Designing a Nanobody Against PqqD

The target is coenzyme PQQ synthesis protein D (PqqD) from Beggiatoa.

Target sequence: MTYPNYPKQIAVLSQQIDQEVVLHDPRTGKVYMLNPTASLIWSLCDGAHSTMDIVDTLQAQFRQTPDSLLITVEKTIAELTEYGLIQSAI

Starting nanobody, numbered sequentially along the chain: QVQLQESGGGLVQAGGSLRLSCAASEHFSSIDALGWFRQAPGKEREFVAAIGSGGTLTYYADSVKGRFTISRDNAKRTQYLQMSSLKPEDTAVYYCAAARGIKVLTEPEDYDYWGQGTQVTVSS

Co-folded model of the target and the binder:
């Protein structure tokens, strides 16, 4: 799996209820549900955060070890990229 | 291992109501989405409704919006599909499904666990 160094979300229609998010991809018509952790990671995929910046930002809010959180963040970004929800790198 | 079992199917007249239940063998805590699909004879399995782990985020196929309501009761390890204003075109085998992780809600291949199905027949 590959993903950009500074992941940036594509333009989507989103609806957040509590800590979950539904994303509507207007290009494909597909609808995705993100659990609370994935929703937070998604919100930081703004093209200005590296994977490590995302880990550092979330580390203060999570009780996971740094290594466990990194695995979670990398896996989540890779899944989002595989679904085409992250912009291609330049 | 999550095992799912549907119940509540049957014969109902057009305009009627029916509630489907789906019981799980394990707690829903590891499940990120619960859904219902249906399959009419000779057709592909199609998405009906889904509900998130929190029990409040819901999504419906356009064909059932305003008529069907999905809900879940985590204490009973059960989800429900309340169907009202039923039409003959709602006739199908209804399947409940469960998914982990980020998933395309409307794609059956994205769901990890499936029930055996329950028949709903709506007479005109």
């Amino acid at each position: 799996m590959t993903y950009p160094n500074y992941p940036k979300q594509i333009a989507v229609l989103s609806q957040q209820i509590d800590q979950e998010v539904v994303l509507h991809d207007p290009r494909t018509g597909k609808v995705y549900m993100l659990n609370p952790t994935a929703s937070l990671i998604w919100s930081l995929c703004d093209g200005a955060h590296s994977t490590m910046d995302i880990v550092d930002t979330l580390q203060a809010q999570f009780r996971q070890t740094p290594d466990s959180l990194l695995i979670t963040v990398e896996k989540t970004i890779a899944e989002l990229t595989e679904y085409g929800l992250i912009q291609s790198a330049i | 291992q999550v095992q799912l079992q549907e119940s509540g199917g049957g014969l109902v007249q057009a305009g009627g109501s029916l509630r489907l239940s789906c019981a799980a063998s394990e707690h829903f805590s590891s499940i990120d989405a619960l859904g219902w699909f249906r399959q009419a004879p000779g057709k592909e399995r199609e998405f009906v409704a889904a509900i998130g782990s929190g029990g409040t985020l819901t999504y419906y196929a356009d064909s059932v919006k305003g008529r069907f309501t999905i809900s879940r009761d985590n204490a009973k390890r059960t989800q429900y599909l309340q169907m009202s204003s039923l039409k003959p075109e709602d006739t199908a085998v209804y399947y409940c499904a469960a998914a982990r992780g980020i998933k395309v809600l409307t794609e059956p291949e994205d769901y990890d666990y499936w029930g055996q199905g329950t028949q709903v027949t709506v007479s005109s």

All structures and mutation effects here are computed predictions, not measurements.

Trial 1: what happens with L57E and Y59Q in the binder's CDR2?

Prediction: the modelled interaction gets much weaker. L57 originally rests against target I17, E20, V21, V22 and M33, and Y59 against target H24 and V31. The mutant cannot be placed reliably, but a charge on this largely hydrophobic patch, beside acidic E20, is plausibly costly.

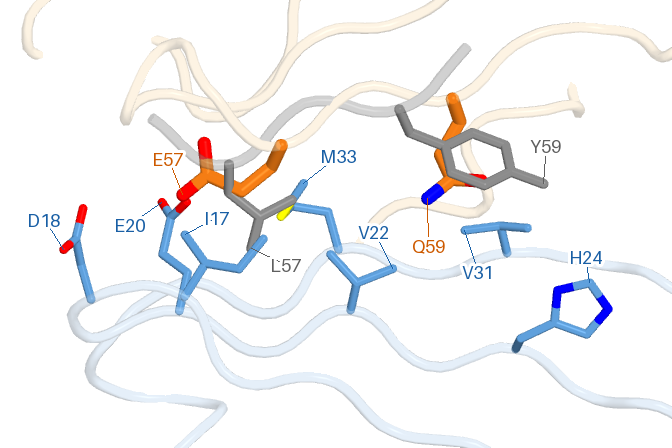
L57E and Y59Q near target I17, V22 and H24, with old side chains gray, new ones orange and target residues blue. The close-ups each come from a single predicted structure, whose polar contacts are dashed; the text goes by what most predictions agree on, which may be fewer bonds.

Trial 2: what about D32N in CDR1, with I102Y and K103F in CDR3?

Prediction: this is a poorer predicted binder. Beforehand, D32 hydrogen-bonds to target N35, I102 nestles among target L34, A38, L80 and Y83, and K103 pairs backbones with target M33. The aromatic rings may fit badly, though their placement is uncertain.

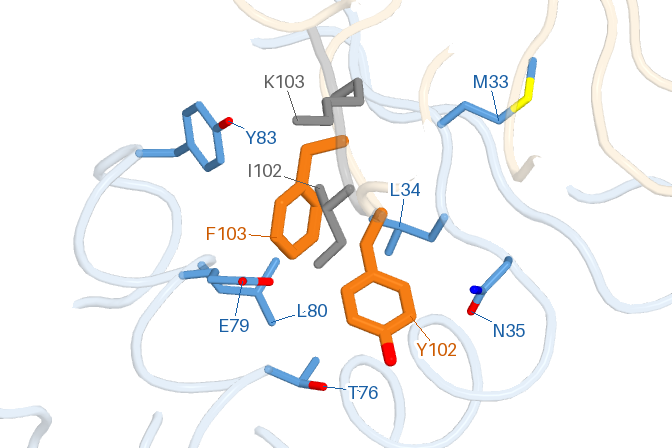
I102Y and K103F near target M33, L34, L80 and Y83.

Trial 3: how do Y59V in CDR2 and K103W in CDR3 fare?

Prediction: they are expected to hurt. Valine may not reach target H24 and V31 as tyrosine does, and tryptophan may disturb the backbone pairing with target M33. No dependable structure emerges to test either idea.

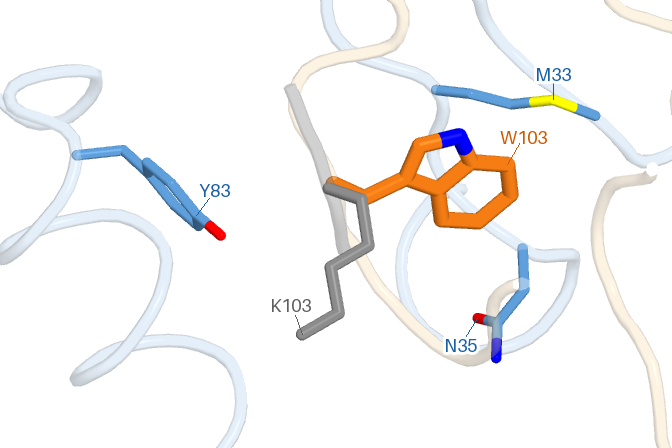
K103W near target M33, N35 and Y83.

Trial 4: what follows from T56Y in CDR2 and I102Y in CDR3?

Prediction: modelled binding is greatly impaired, and the new contacts are unclear. Large rings replace a threonine hydrogen-bonded to target D18 and an isoleucine lodged beside target L34 and L80, so either site could be crowded.

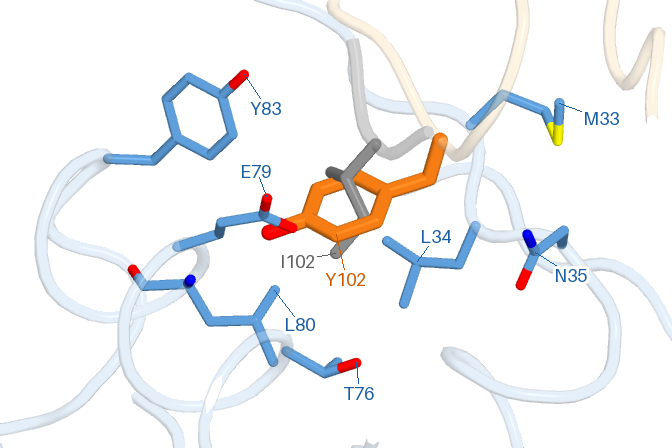
I102Y near target L34, E79, L80 and Y83.

Trial 5: what do V104Q and L105F do in CDR3?

Prediction: they are expected to weaken binding. F105 keeps leucine's contacts and adds packing against target V22, V31 and Y32. However, Q104 loses valine's contact with target Y83, and binder K103 loses its backbone bond to target M33. The extra packing apparently cannot compensate.

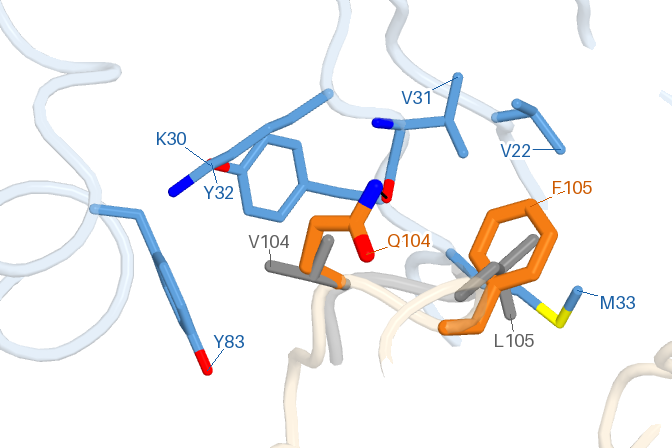
V104Q and L105F near target V31, Y32, M33 and Y83.

Trial 6: what if CDR2 takes G52Q and G54S?

Prediction: the result is a far poorer predicted binder. G52 originally grazes target E20 and M33, while the G54 backbone hydrogen-bonds to E20. The mutant's arrangement is uncertain, but these side chains may crowd the loop or alter its turn.

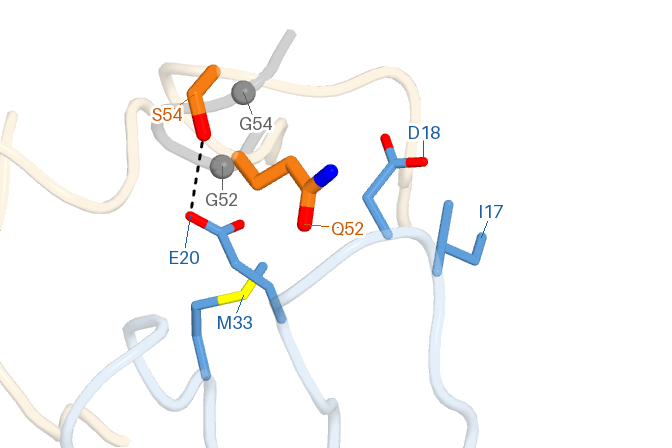
G52Q and G54S near target D18, E20 and M33.

Trial 7: how about A33L in CDR1 and V104P in CDR3?

Prediction: the modelled interaction gets stronger, and both mutations enter the running best. Binder L33, like alanine, only brushes target M33, and P104 retains valine's contacts with target K30, Y32 and Y83. Binder L105 gains packing against target V31, while I102 trades packing against target A38 and Y83 for E79. Proline may steady the loop in a useful shape.

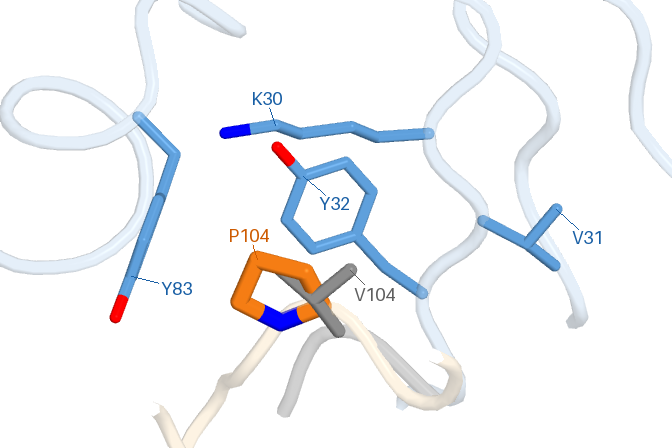
V104P near target K30, Y32 and Y83.

Trial 8: what comes of G52M and Y59L in CDR2, with P104Y in CDR3?

Prediction: they are expected to hurt badly, and no trustworthy complex emerges. Methionine adds bulk near target E20, leucine removes the ring beside target V31, and tyrosine gives up proline's rigidity beside target Y32. Any of these could contribute.

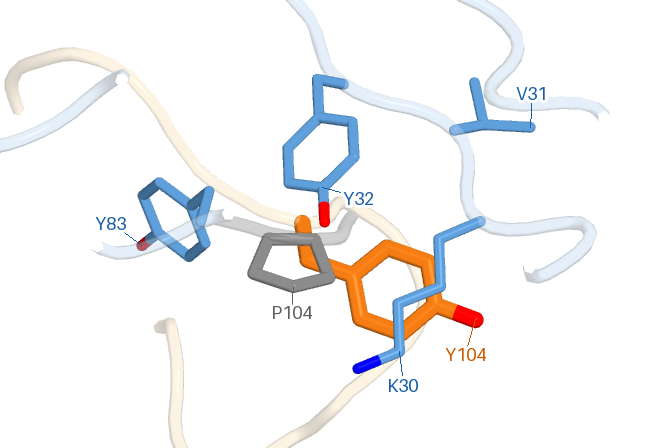
P104Y near target K30, Y32 and Y83.

Trial 9: where do L57I in CDR2 and E107D in CDR3 lead?

Prediction: modelled binding is essentially unchanged, so neither is kept. I57 covers the same patch as leucine. D107 forms a salt bridge to target K30, where glutamate has no lasting contact, but binder T56 loses its hydrogen bond to target D18, perhaps offsetting that gain.

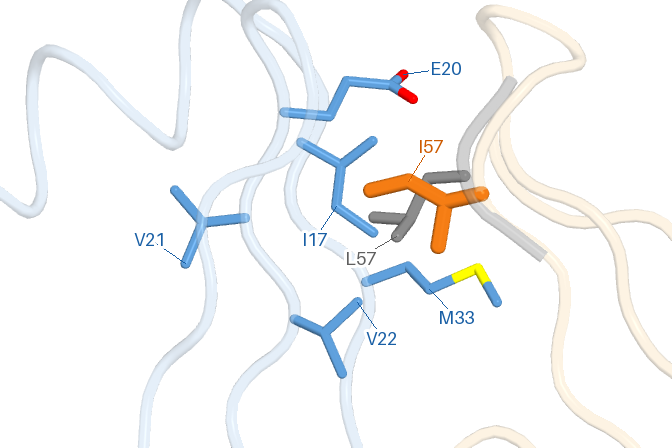
L57I near target I17, V21, V22 and M33.

Trial 10: what if L57I comes with P104V in CDR3?

Prediction: the pair is expected to impair binding. Both positions keep their target neighbours, but binder I102 shifts from target Y32 and E79 back toward A38 and Y83. Since the previous trial tolerates I57, losing proline is the likelier cause.

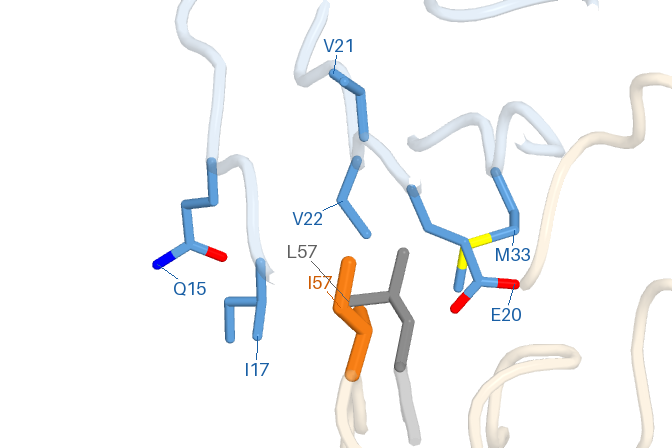
L57I near target Q15, I17, V22 and M33.

Trial 11: how does the design respond to T56L in CDR2 and I102R in CDR3?

Prediction: it becomes a poorer predicted binder. R102 gains a salt bridge to target E79 and a hydrogen bond to T76, but abandons isoleucine's contacts with target Y32 and L80. L56 loses the hydrogen bond to target D18. The new polar bonds seem not to repay these losses.

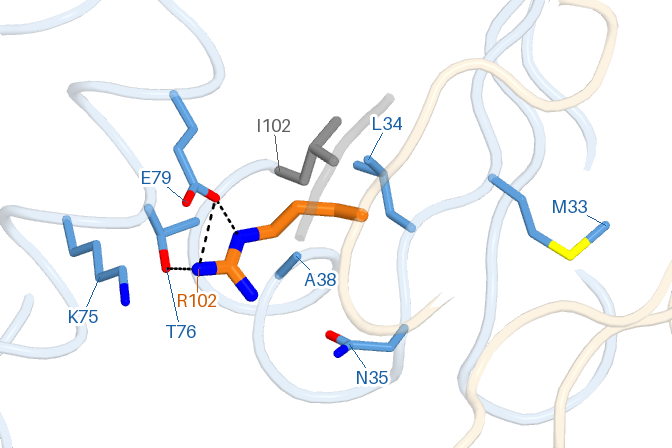
I102R near target L34, A38, T76 and E79.

Trial 12: what do G52S and T56S do in CDR2?

Prediction: they are expected to strengthen binding, and both join the running best. Where glycine hardly reaches, S52 hydrogen-bonds to target E20 and leans on M33. S56 keeps the bond to target D18, lies against I17 and adds a backbone bond to E20, although binder S53 loses its own. Small hydroxyl side chains appear to suit this acidic turn.

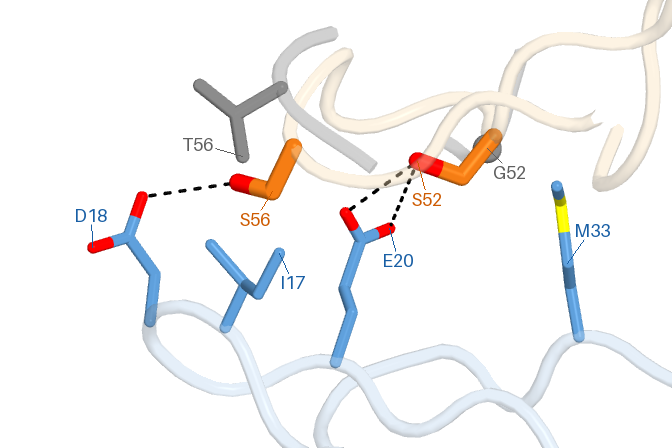
G52S and T56S near target I17, D18, E20 and M33.

Trial 13: what about P104G and D110L in CDR3?

Prediction: the modelled interaction gets far weaker, leaving the binder's placement unresolved. D110 only skims target Y83, whereas P104 sits against target K30, Y32 and Y83. Glycine removes that side chain and loosens the backbone, making it the stronger suspect.

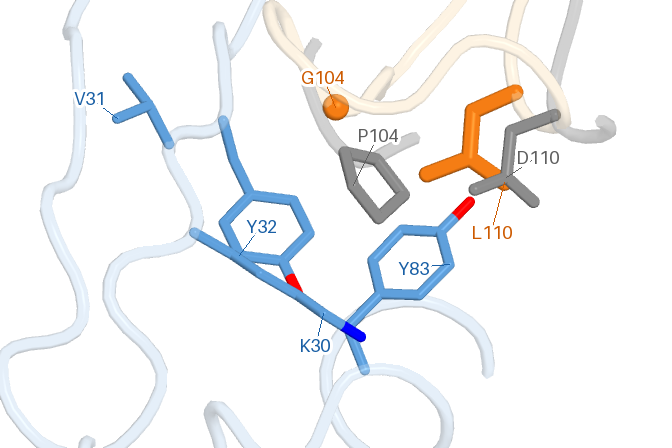
P104G and D110L near target K30, Y32 and Y83.

Trial 14: how do Y59N in CDR2 and L105H in CDR3 fare?

Prediction: they are expected to weaken binding sharply. N59 loses tyrosine's hold on target V31. H105 still hydrogen-bonds to that valine, but leucine's backbone-to-backbone pairing and its contact with target Y32 disappear. This strand probably prefers less polar partners.

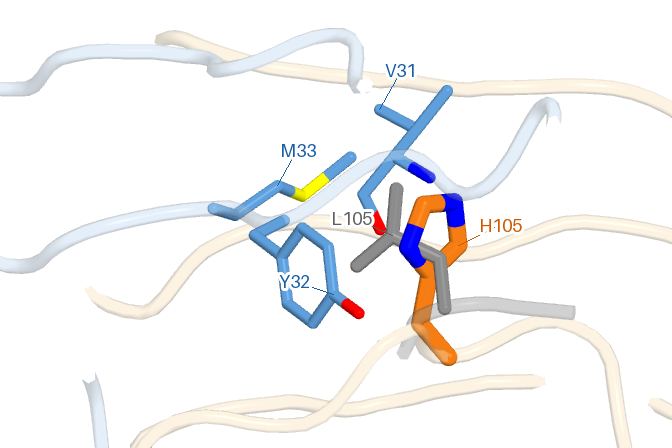
L105H near target V31, Y32 and M33.

Trial 15: what happens with S53G and L57I in CDR2, plus D110S in CDR3?

Prediction: this is a better predicted binder, and all three pass into the running best. G53 remains marginal at target E20, I57 keeps leucine's contacts, and S110 loses a faint touch with target Y83. Binder E107 gains a salt bridge to target K30, which may help, but the contacts single out no mutation.

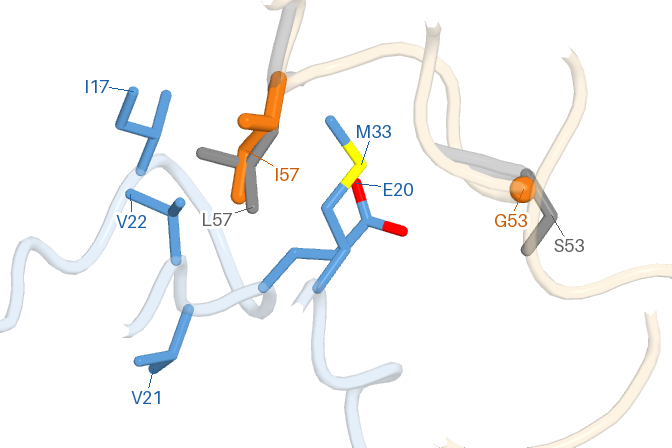
L57I and S53G near target I17, E20, V22 and M33.

Trial 16: what follows from the binder's L34M in CDR1, with A99T and E107D in CDR3?

Prediction: expected binding stays about level, and the running best stands. Binder positions 34 and 99 make no sustained target contact before or after. D107 preserves the salt bridge to target K30, suggesting that either acid serves.

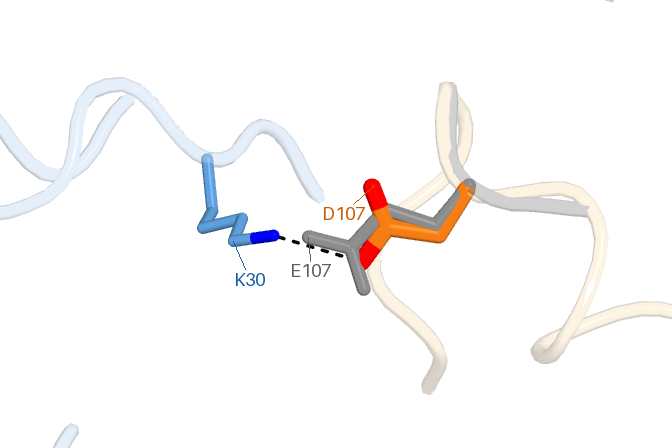
E107D near target K30.

Trial 17: what if CDR2 takes I51Q and S52N?

Prediction: the modelled interaction gets weaker. Position 51 stays peripheral. N52 still bonds to target E20 but no longer presses against M33, while binder G54 and S56 lose their backbone bonds to E20, and S56 its bond to target I17. The larger amide may displace the loop.

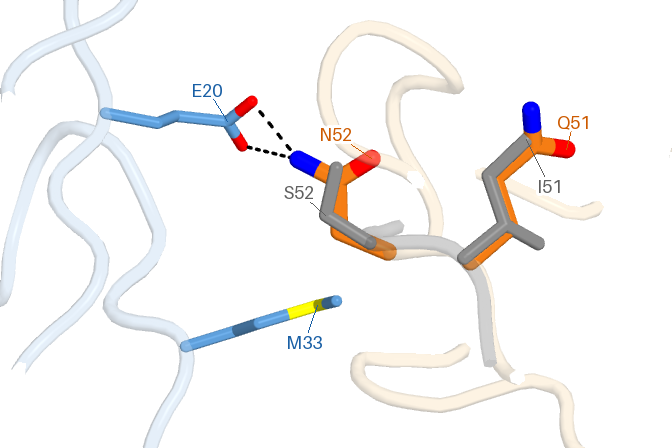
S52N and I51Q near target E20 and M33.

The overall best comes from trial 15. It carries A33L, G52S, S53G, T56S, L57I, V104P and D110S, and is a far better predicted binder than the start, with a confidently modelled interface.

Final sequence: QVQLQESGGGLVQAGGSLRLSCAASEHFSSIDLLGWFRQAPGKEREFVAAISGGGSITYYADSVKGRFTISRDNAKRTQYLQMSSLKPEDTAVYYCAAARGIKPLTEPESYDYWGQGTQVTVSS

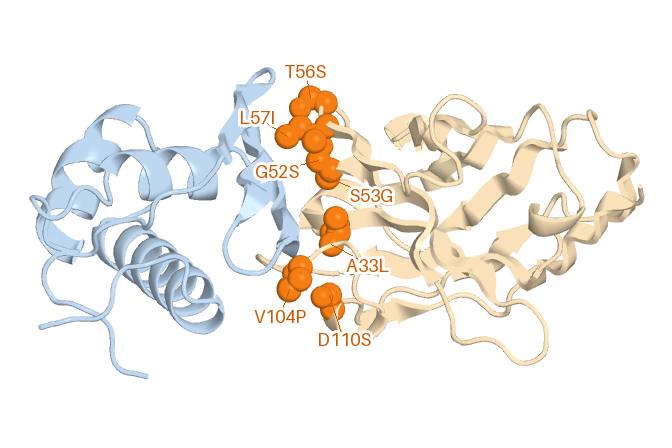
The final complex, with the target pale blue, the binder pale orange and side chains that differ from the start as orange spheres.

What, then, does PqqD want from a binder? Because the mutations come in groups, preferences at single positions are inferences. In CDR2, the predictions favor small residues around target E20: serines at 52 and 56 and glycine at 54 supply hydrogen bonds with little bulk. They favor leucine or isoleucine at 57 against target I17, V21, V22 and M33, and tyrosine at 59 against target H24 and V31.

In CDR3, they favor isoleucine at 102 beside target L34 and L80, proline at 104 against target K30, Y32 and Y83, and leucine at 105, pairing backbones with target V31. An acid at 107 meets target K30, while D32 in CDR1 bonds to target N35.

The predictions disfavor combinations that put larger side chains at 52 or 56, polar replacements at 57, 59 or 105, tyrosine or arginine at 102, or aromatics at 103, as well as those that remove proline from 104. A new salt bridge or a broader contact is not expected to help when it costs the packing and backbone bonds already in place.